# Tuning a minibinder against a CheW-like protein

The target is a CheW-like domain-containing protein from Acinetobacter gerneri.

Target sequence: MNNLIFNQNDHHELQHLITASSGLVDAYMIECFENIPMLLPQNIILSAIDCETDAKLIYWHDQPLAVYPIHHPNRKKGVALVIEAENQSDRFVLLCDAMPKAVRIRISELVDDLEQELSPHIYQVVRFMEQLYQIPDLDTIQAIAQKSKIPA

Starting binder: MDDEFIRVLVEVFRPGDIGARYLLLIAMRGPALREFAQYLERVADEVPDDPELQRQARELLEKVRRRLQ

Predicted structure:
């Protein structure tokens, strides 16, 4: 069983974190070309797959997934991160330079950075331990990726 | 998309910065949404000293249930 799959113990811990006091969230830092790195909870990244950066579709458990590239344009090899969605048919791939870095976030220490102008696909820029991260607008990114999947 | 959803998360969980709230909202994609619905049911029924929270939990619970359909 992949540790990225949300199980009963993970659900209990998440509930505990959100109902009691300042919580800990296991997250991934994901580098983006010419952007502040993304910060995403580990539970929504279902898999990480080595791939070629020119891939337009990535197959995962026989499901063709649309691709949203965030890798450096000169890289030929990258990592496909399978991203959870409300509907399984809406799952998609963030195509990255490298494996994401695990970061344990203390929610009470995550502070909005108000000095950055937000691009259309960023909900908010935050600071944690003197590092900047973006919290992406995943719904918009998902929609863009799914539109690129239109069959020829 | 879900300004009301985010507003209720702020009031139910704790005051905090917008980024932290979005990070938690993202963590509720897929199966986590059903668990959040279960949490809201408990809040609506079992937090007797905060009737405003109970009302907000019930309102959000109906929106979450429609989304789960």
């Amino acid at each position: 069983m992949n540790n990225l799959i949300f199980n009963q113990n993970d659900h209990h811990e998440l509930q505990h974190l959100i109902t009691a006091s300042s919580g800990l969230v296991d997250a991934y830092m994901i580098e983006c070309f010419e952007n502040i790195p993304m910060l995403l909870p580990q539970n929504i990244i279902l898999s990480a797959i080595d791939c070629e950066t020119d891939a337009k579709l990535i197959y995962w458990h026989d499901q063709p997934l649309a691709v949203y590239p965030i890798h450096h344009p000169n890289r030929k090899k990258g990592v496909a991160l399978v991203i959870e969605a409300e509907n399984q048919s809406d799952r998609f791939v963030l195509l990255c330079d490298a494996m994401p870095k695990a970061v344990r976030i203390r929610i009470s220490e995550l502070v909005d950075d108000l000095e950055q102008e937000l691009s259309p696909h960023i909900y908010q820029v935050v600071r944690f331990m003197e590092q900047l991260y973006q919290i992406p607008d995943l719904d918009t990114i998902q929609a863009i990726a799914q539109k690129s999947k239109i069959p020829a | 998309m879900d300004d009301e959803f985010i507003r209720v998360l702020v009031e139910v969980f704790r005051p905090g910065d917008i980024g932290a709230r979005y990070l938690l909202l993202i963590a509720m994609r897929g199966p986590a949404l059903r668990e959040f619905a279960q949490y809201l049911e408990r809040v609506a029924d079992e937090v007797p000293d905060d009737p405003e929270l109970q009302r907000q939990a019930r309102e959000l619970l109906e929106k979450v249930r429609r989304r789960l359909q």

All structures and outcomes here are computational predictions, and none comes from an assay.

## Helix 2 and its surroundings

The first design carried I26M + A32E. Binder I26, in helix 2, lay against target L40, P41, I44 and L138, while A32 in helix 3 had no lasting contact. It ranked higher than the start and became the reference, the design to beat. M26 traded target I44 for P136, and E32 met target L14 despite the like charge of nearby E13. Flexible methionine may fit this hydrophobic patch better, though either mutation could be responsible.

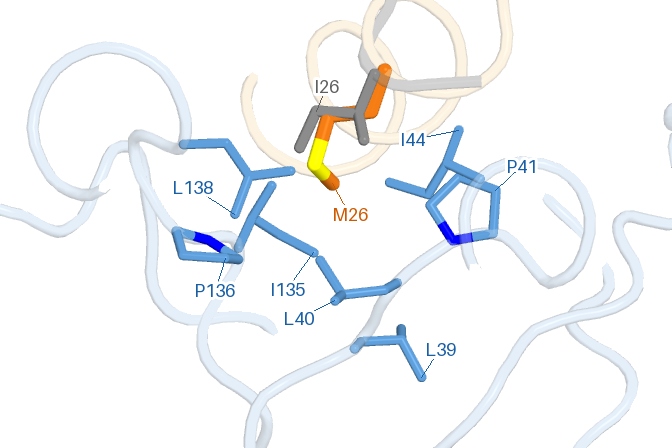
I26M beside target L40, P41, P136 and L138, with the old side chain gray, the new one orange and target residues blue. In every panel, a dashed line is a polar contact in that particular model; the text goes by what most predictions agree on, which may be fewer bonds.

Next came M1Q + E4L + M28R + K63M. M1 had no regular partner, E4 grazed target S21 and S22, M28 grazed target E86, and K63 brushed target Y123. The design ranked far lower, with no reliable binding pose. Such light contacts hardly explain that, though arginine at 28 may sit poorly near the target's L14 and L17.

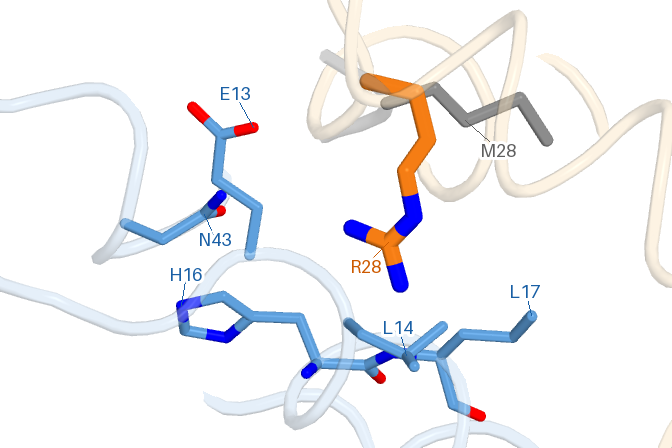
M28R with target E13, L14, H16 and L17.

I6K + Y22R changed a helix 1 residue without steady contacts and a tyrosine resting on target Y123. The ranking hardly moved. The binder shifted, but R22 still leaned on Y123, suggesting that a long aliphatic stem can stand in for the ring.

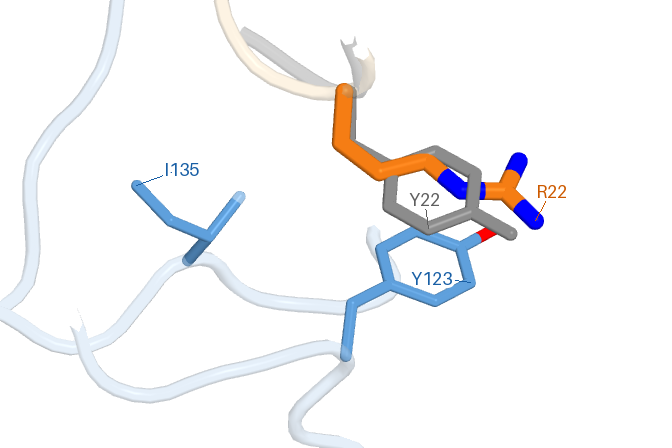
Y22R with target Y123 and I135.

In V8L + L23M, V8 had been clear of the target, whereas L23 nestled among target L39, L40, P41 and I135. This pair ranked lower. L8 reached target I18, and M23 added target L110 to its old partners as the pose shifted. More contact was not enough, perhaps because the pocket prefers leucine's branched shape.

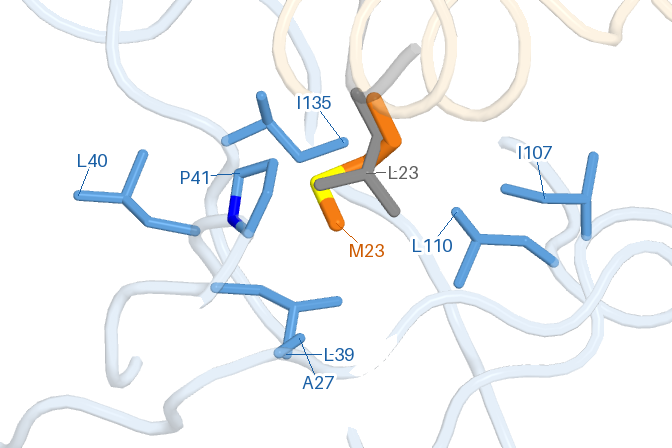
L23M among target L39, L40, P41, L110 and I135.

## The E86 side and the hydrophobic patches

E4D + E32Q + E46M + R67E altered four charged residues. E4 skimmed target S21 and S22, E32 touched target L14 near E13, E46 had no partner, and R67 formed a salt bridge with target E86. The result ranked below the reference. Q32 only brushed the target, and E67 sat near the like-charged target D139. Swapping a salt bridge for repulsion is a plausible cause.

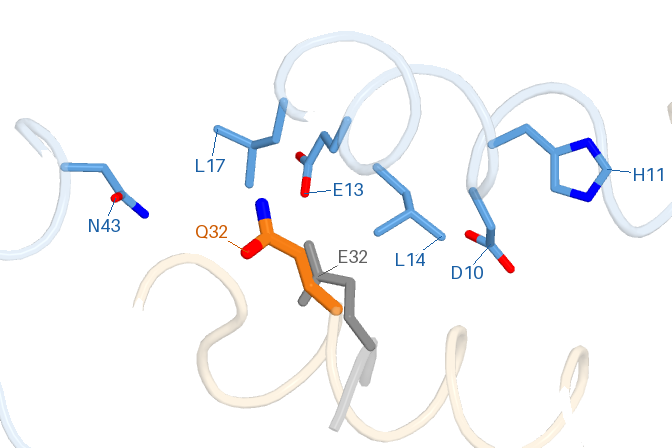
E32Q with target E13, L14 and L17.

L23A + G30R replaced the leucine in the L39–P41 pocket of the target and a loop glycine whose backbone hydrogen-bonded to target E86. It ranked much lower, and no dependable pose emerged. Alanine would leave the pocket underfilled, while arginine might strain a turn suited to glycine.

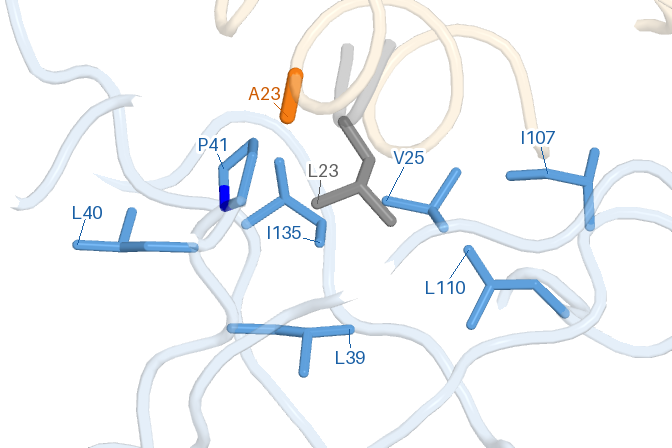
L23A, overlaid on the reference pose, with target L39, L40, P41 and I135.

The same glycine changed in F5V + G30Y, along with F5, which covered target L14 and I18 from helix 1. This design ranked lower and also lacked a trustworthy pose. Valine may be too short for that patch, or the loop may resist a side chain at 30.

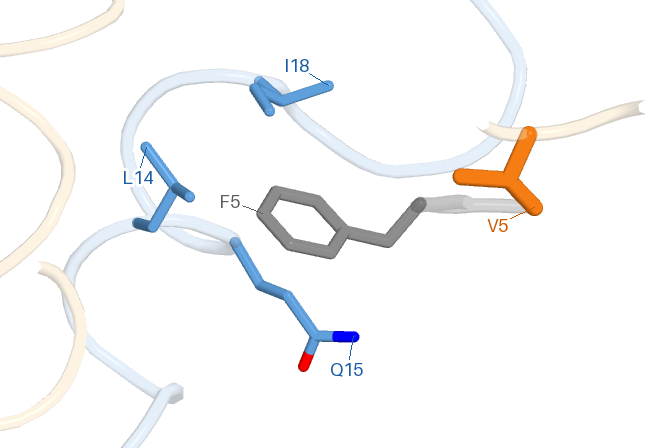
F5V, overlaid on the reference pose, with target L14, Q15 and I18.

## Around target D112 and P41

F5L + G19E paired another change to that phenylalanine with one at G19, whose backbone hydrogen-bonded to target D112. The ranking fell. L5 kept target I18 but exchanged L14 for H11 and Q15. E19 pressed against the like-charged D112, and binder residues 16 to 18 lost their backbone bonds to it. The glutamate probably pushed the aspartate away from the start of helix 2, where exposed backbone NH groups welcome a negative charge.

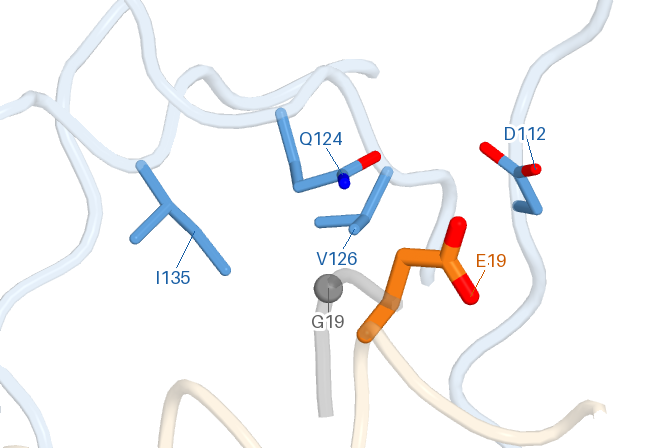
G19E with target D112, Q124 and V126.

G19S + A27H put a smaller residue at 19 than glutamate and also changed A27, which touched target P41 and bonded through its backbone to target N43. It ranked far below the reference, without a credible pose. Even serine may crowd target D112, or polar histidine may suit the surface by P41 poorly.

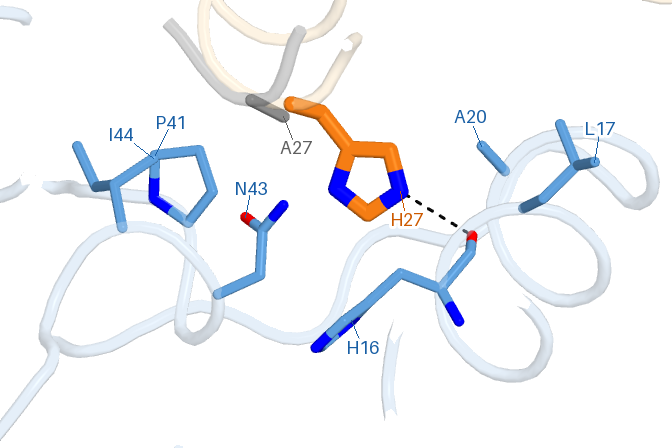
A27H with target H16, L17, P41 and N43.

With Y22I + A27F, the residues resting on target Y123 and P41 changed together. The design ranked lower. I22 touched target Y123 and I135, and F27 spread onto target H16, L17 and V25 while keeping its old partners. However, binder G16 lost its bond to target D112 and binder L23 left target I135, so the rigid ring may have levered the helix out of place.

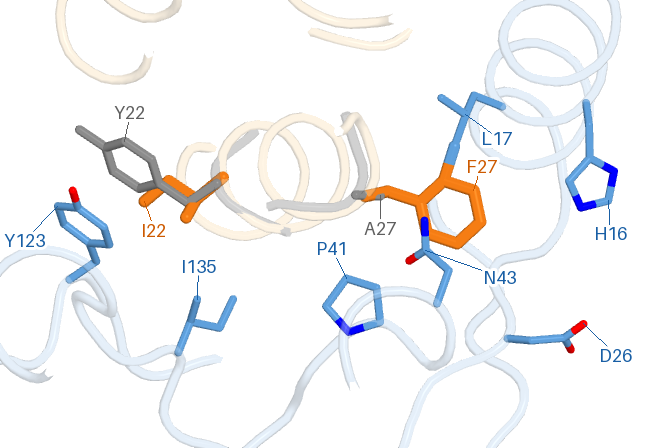
Y22I + A27F with target H16, L17, P41, N43, Y123 and I135.

G16K + A27M revisited position 27 and replaced a loop glycine that bonded backbone to backbone with target D112. This one ranked level with the reference. M27 added target V25 and kept P41 and N43, but K16 only grazed D112, and binder D17 lost its bond there too. A gain at one site may have offset a loss at the other.

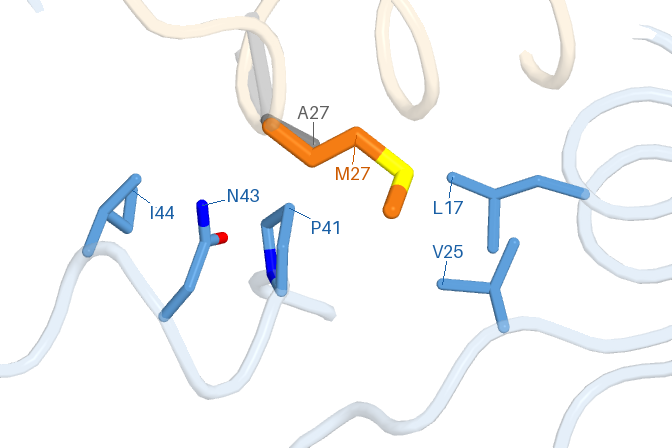
A27M with target V25, P41 and N43.

## The rim of the interface

E4I + M28E + P31K + E32N changed the light contacts of E4 and M28, plus P31 and E32, which rested on target D10 and L14 respectively. It ranked lower, and its pose was uncertain. A charge at 28 could again be at fault, as could losing the proline that opens helix 3.

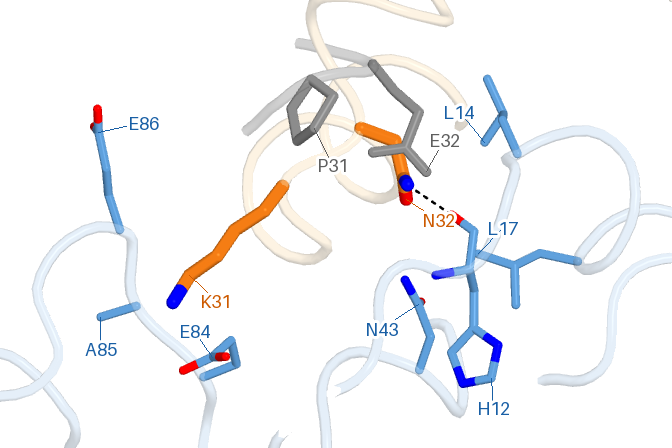
P31K + E32N with target H12, L14, N43 and E86.

G30Y + L68E combined the glycine bonded to target E86 with a helix 4 leucine that had no steady target contact. It too ranked lower. The binder moved, Y30 merely brushed E86, and E68 found no partner. Every design replacing G30 had lost ground, suggesting that the loop needs glycine, although it was never changed alone.

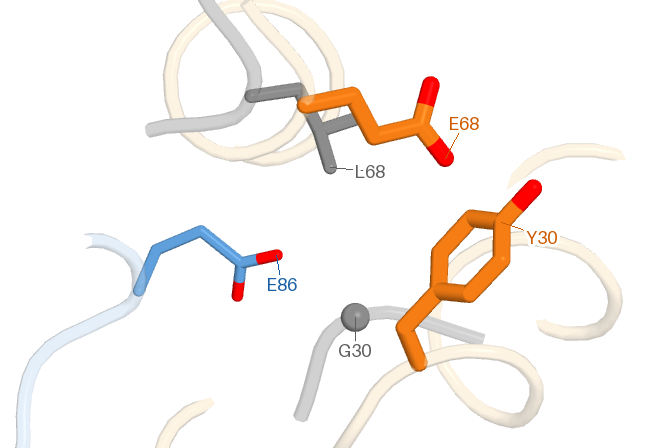
G30Y + L68E, shown with target E86.

In I18R + K63Q, binder I18 had touched target Q124 and bonded through its backbone to D112, while K63 skimmed target Y123. The ranking was essentially unchanged. R18 kept the D112 bond and added hydrogen bonds to target Q124 and the Y123 backbone. Exposed bonds like these may add little because water competes for the same partners.

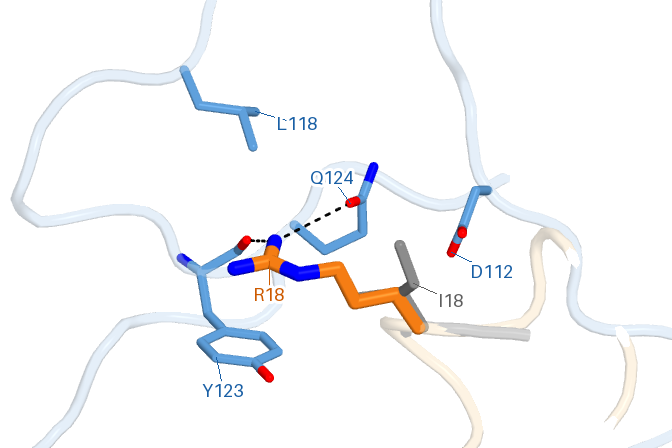
I18R with target D112, Y123 and Q124.

## Helix 1 and the length of helix 2

V8L + D17L + A27M + M28F brought back two earlier mutations alongside two new ones. V8 had no lasting contact, D17 bonded through its backbone to target D112, A27 met target P41 and N43, and M28 grazed target E86. The design ranked far higher and became the reference.

L8 now lay on target I18, G23 and I107. Binder L17 added target V111 while keeping the D112 bond, M27 reached target L17 and V25, and F28 covered target L14, L17 and I18. The likely gain was a broader hydrophobic surface with the backbone bonds intact. V8L and A27M had not lifted their earlier designs, so the credit may belong to the new mutations or to the combination.

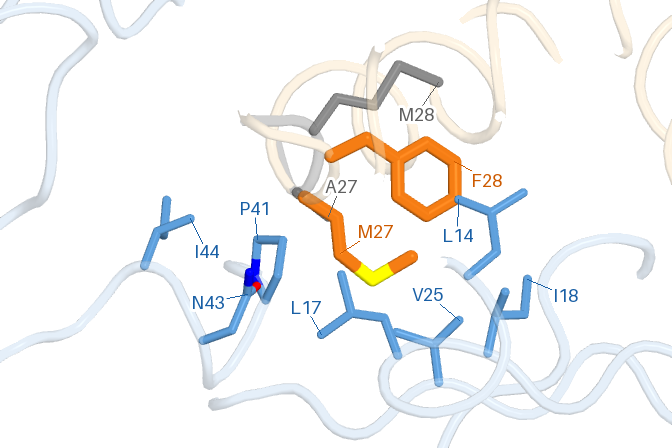
A27M + M28F with target L14, L17, I18, V25 and P41.

Y22K + K63Q followed, with Y22 now lying across target Y123 and I135, and K63 still just brushing Y123. This ranked higher again, and both mutations were carried forward. K22 kept both partners, while Q63 had no steady contact. Lysine's charge might complement the nearby target D137 and D139, but no salt bridge appeared and the earlier arginine design had not gained, so the cause is unclear.

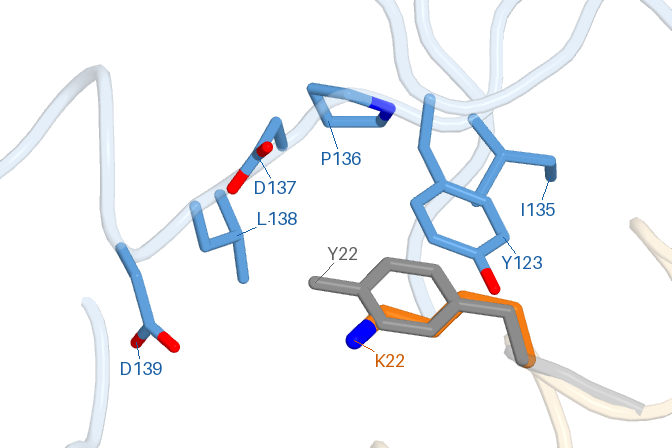
Y22K with target Y123, I135, D137 and D139.

V12L + V43A changed a helix 1 valine touching target I107 and a helix 3 valine with no target partner. It ranked about the same as the reference. L12 still touched I107 and gained nothing else, so the extra carbon apparently had little to do.

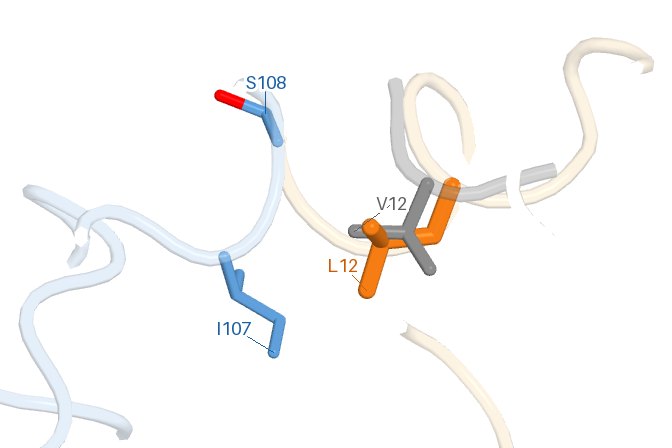
V12L with target I107 and S108.

In D2A + R14Q + L23F + L24F, D2 had no partner and R14 hydrogen-bonded to the backbone of target S108. L23 filled the pocket of target L39, L40, P41, I105, I107 and L110, and L24 touched I107. The design ranked much lower. Q14 lost the S108 bond, F24 stayed on I107, and F23 touched more residues but slipped off I107. The rings may have overfilled the site, though the lost bond could also matter.

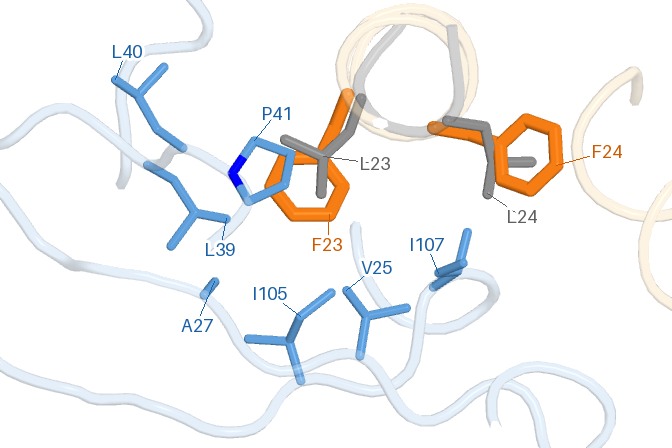
L23F + L24F with target V25, L39, L40, P41, I105 and I107.

## The whole interface

The best design carried V8L + D17L + Y22K + I26M + A27M + M28F + A32E + K63Q. It ranked far above the start, with a confidently predicted interface.

Final binder: MDDEFIRLLVEVFRPGLIGARKLLLMMFRGPELREFAQYLERVADEVPDDPELQRQARELLEQVRRRLQ

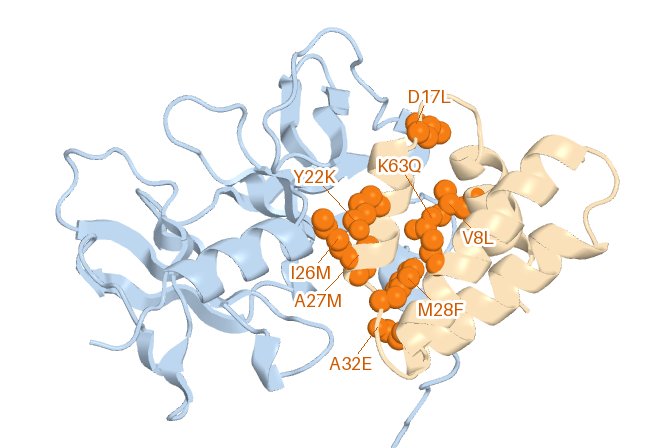
The final complex, with the target pale blue, the binder pale orange and side chains that differ from the start as orange spheres.

Mutations always came in groups, so preferences at single positions are inferences. The predictions favor a hydrophobic helix 2 face, with leucine at binder position 23 in the target pocket around L39, P41 and I107, and flexible methionines at 26 and 27 beside target P41. They favor extending that face with binder F5, L8 and F28 over target L14 and I18, and with binder L17 on target V111. Position 22 appears to suit a long side chain such as lysine, lying across target Y123 and I135.

The favored polar anchors are the backbone bonds from binder residues 16 to 19 to target D112 and from 27 to target N43, along with binder R14 on target S108 and binder R67 on target E86. The predictions argue against replacing binder G19 or G30, shrinking F5, resizing L23, placing rings at 27 or charges at 28, and putting acidic side chains near target D112 or D139.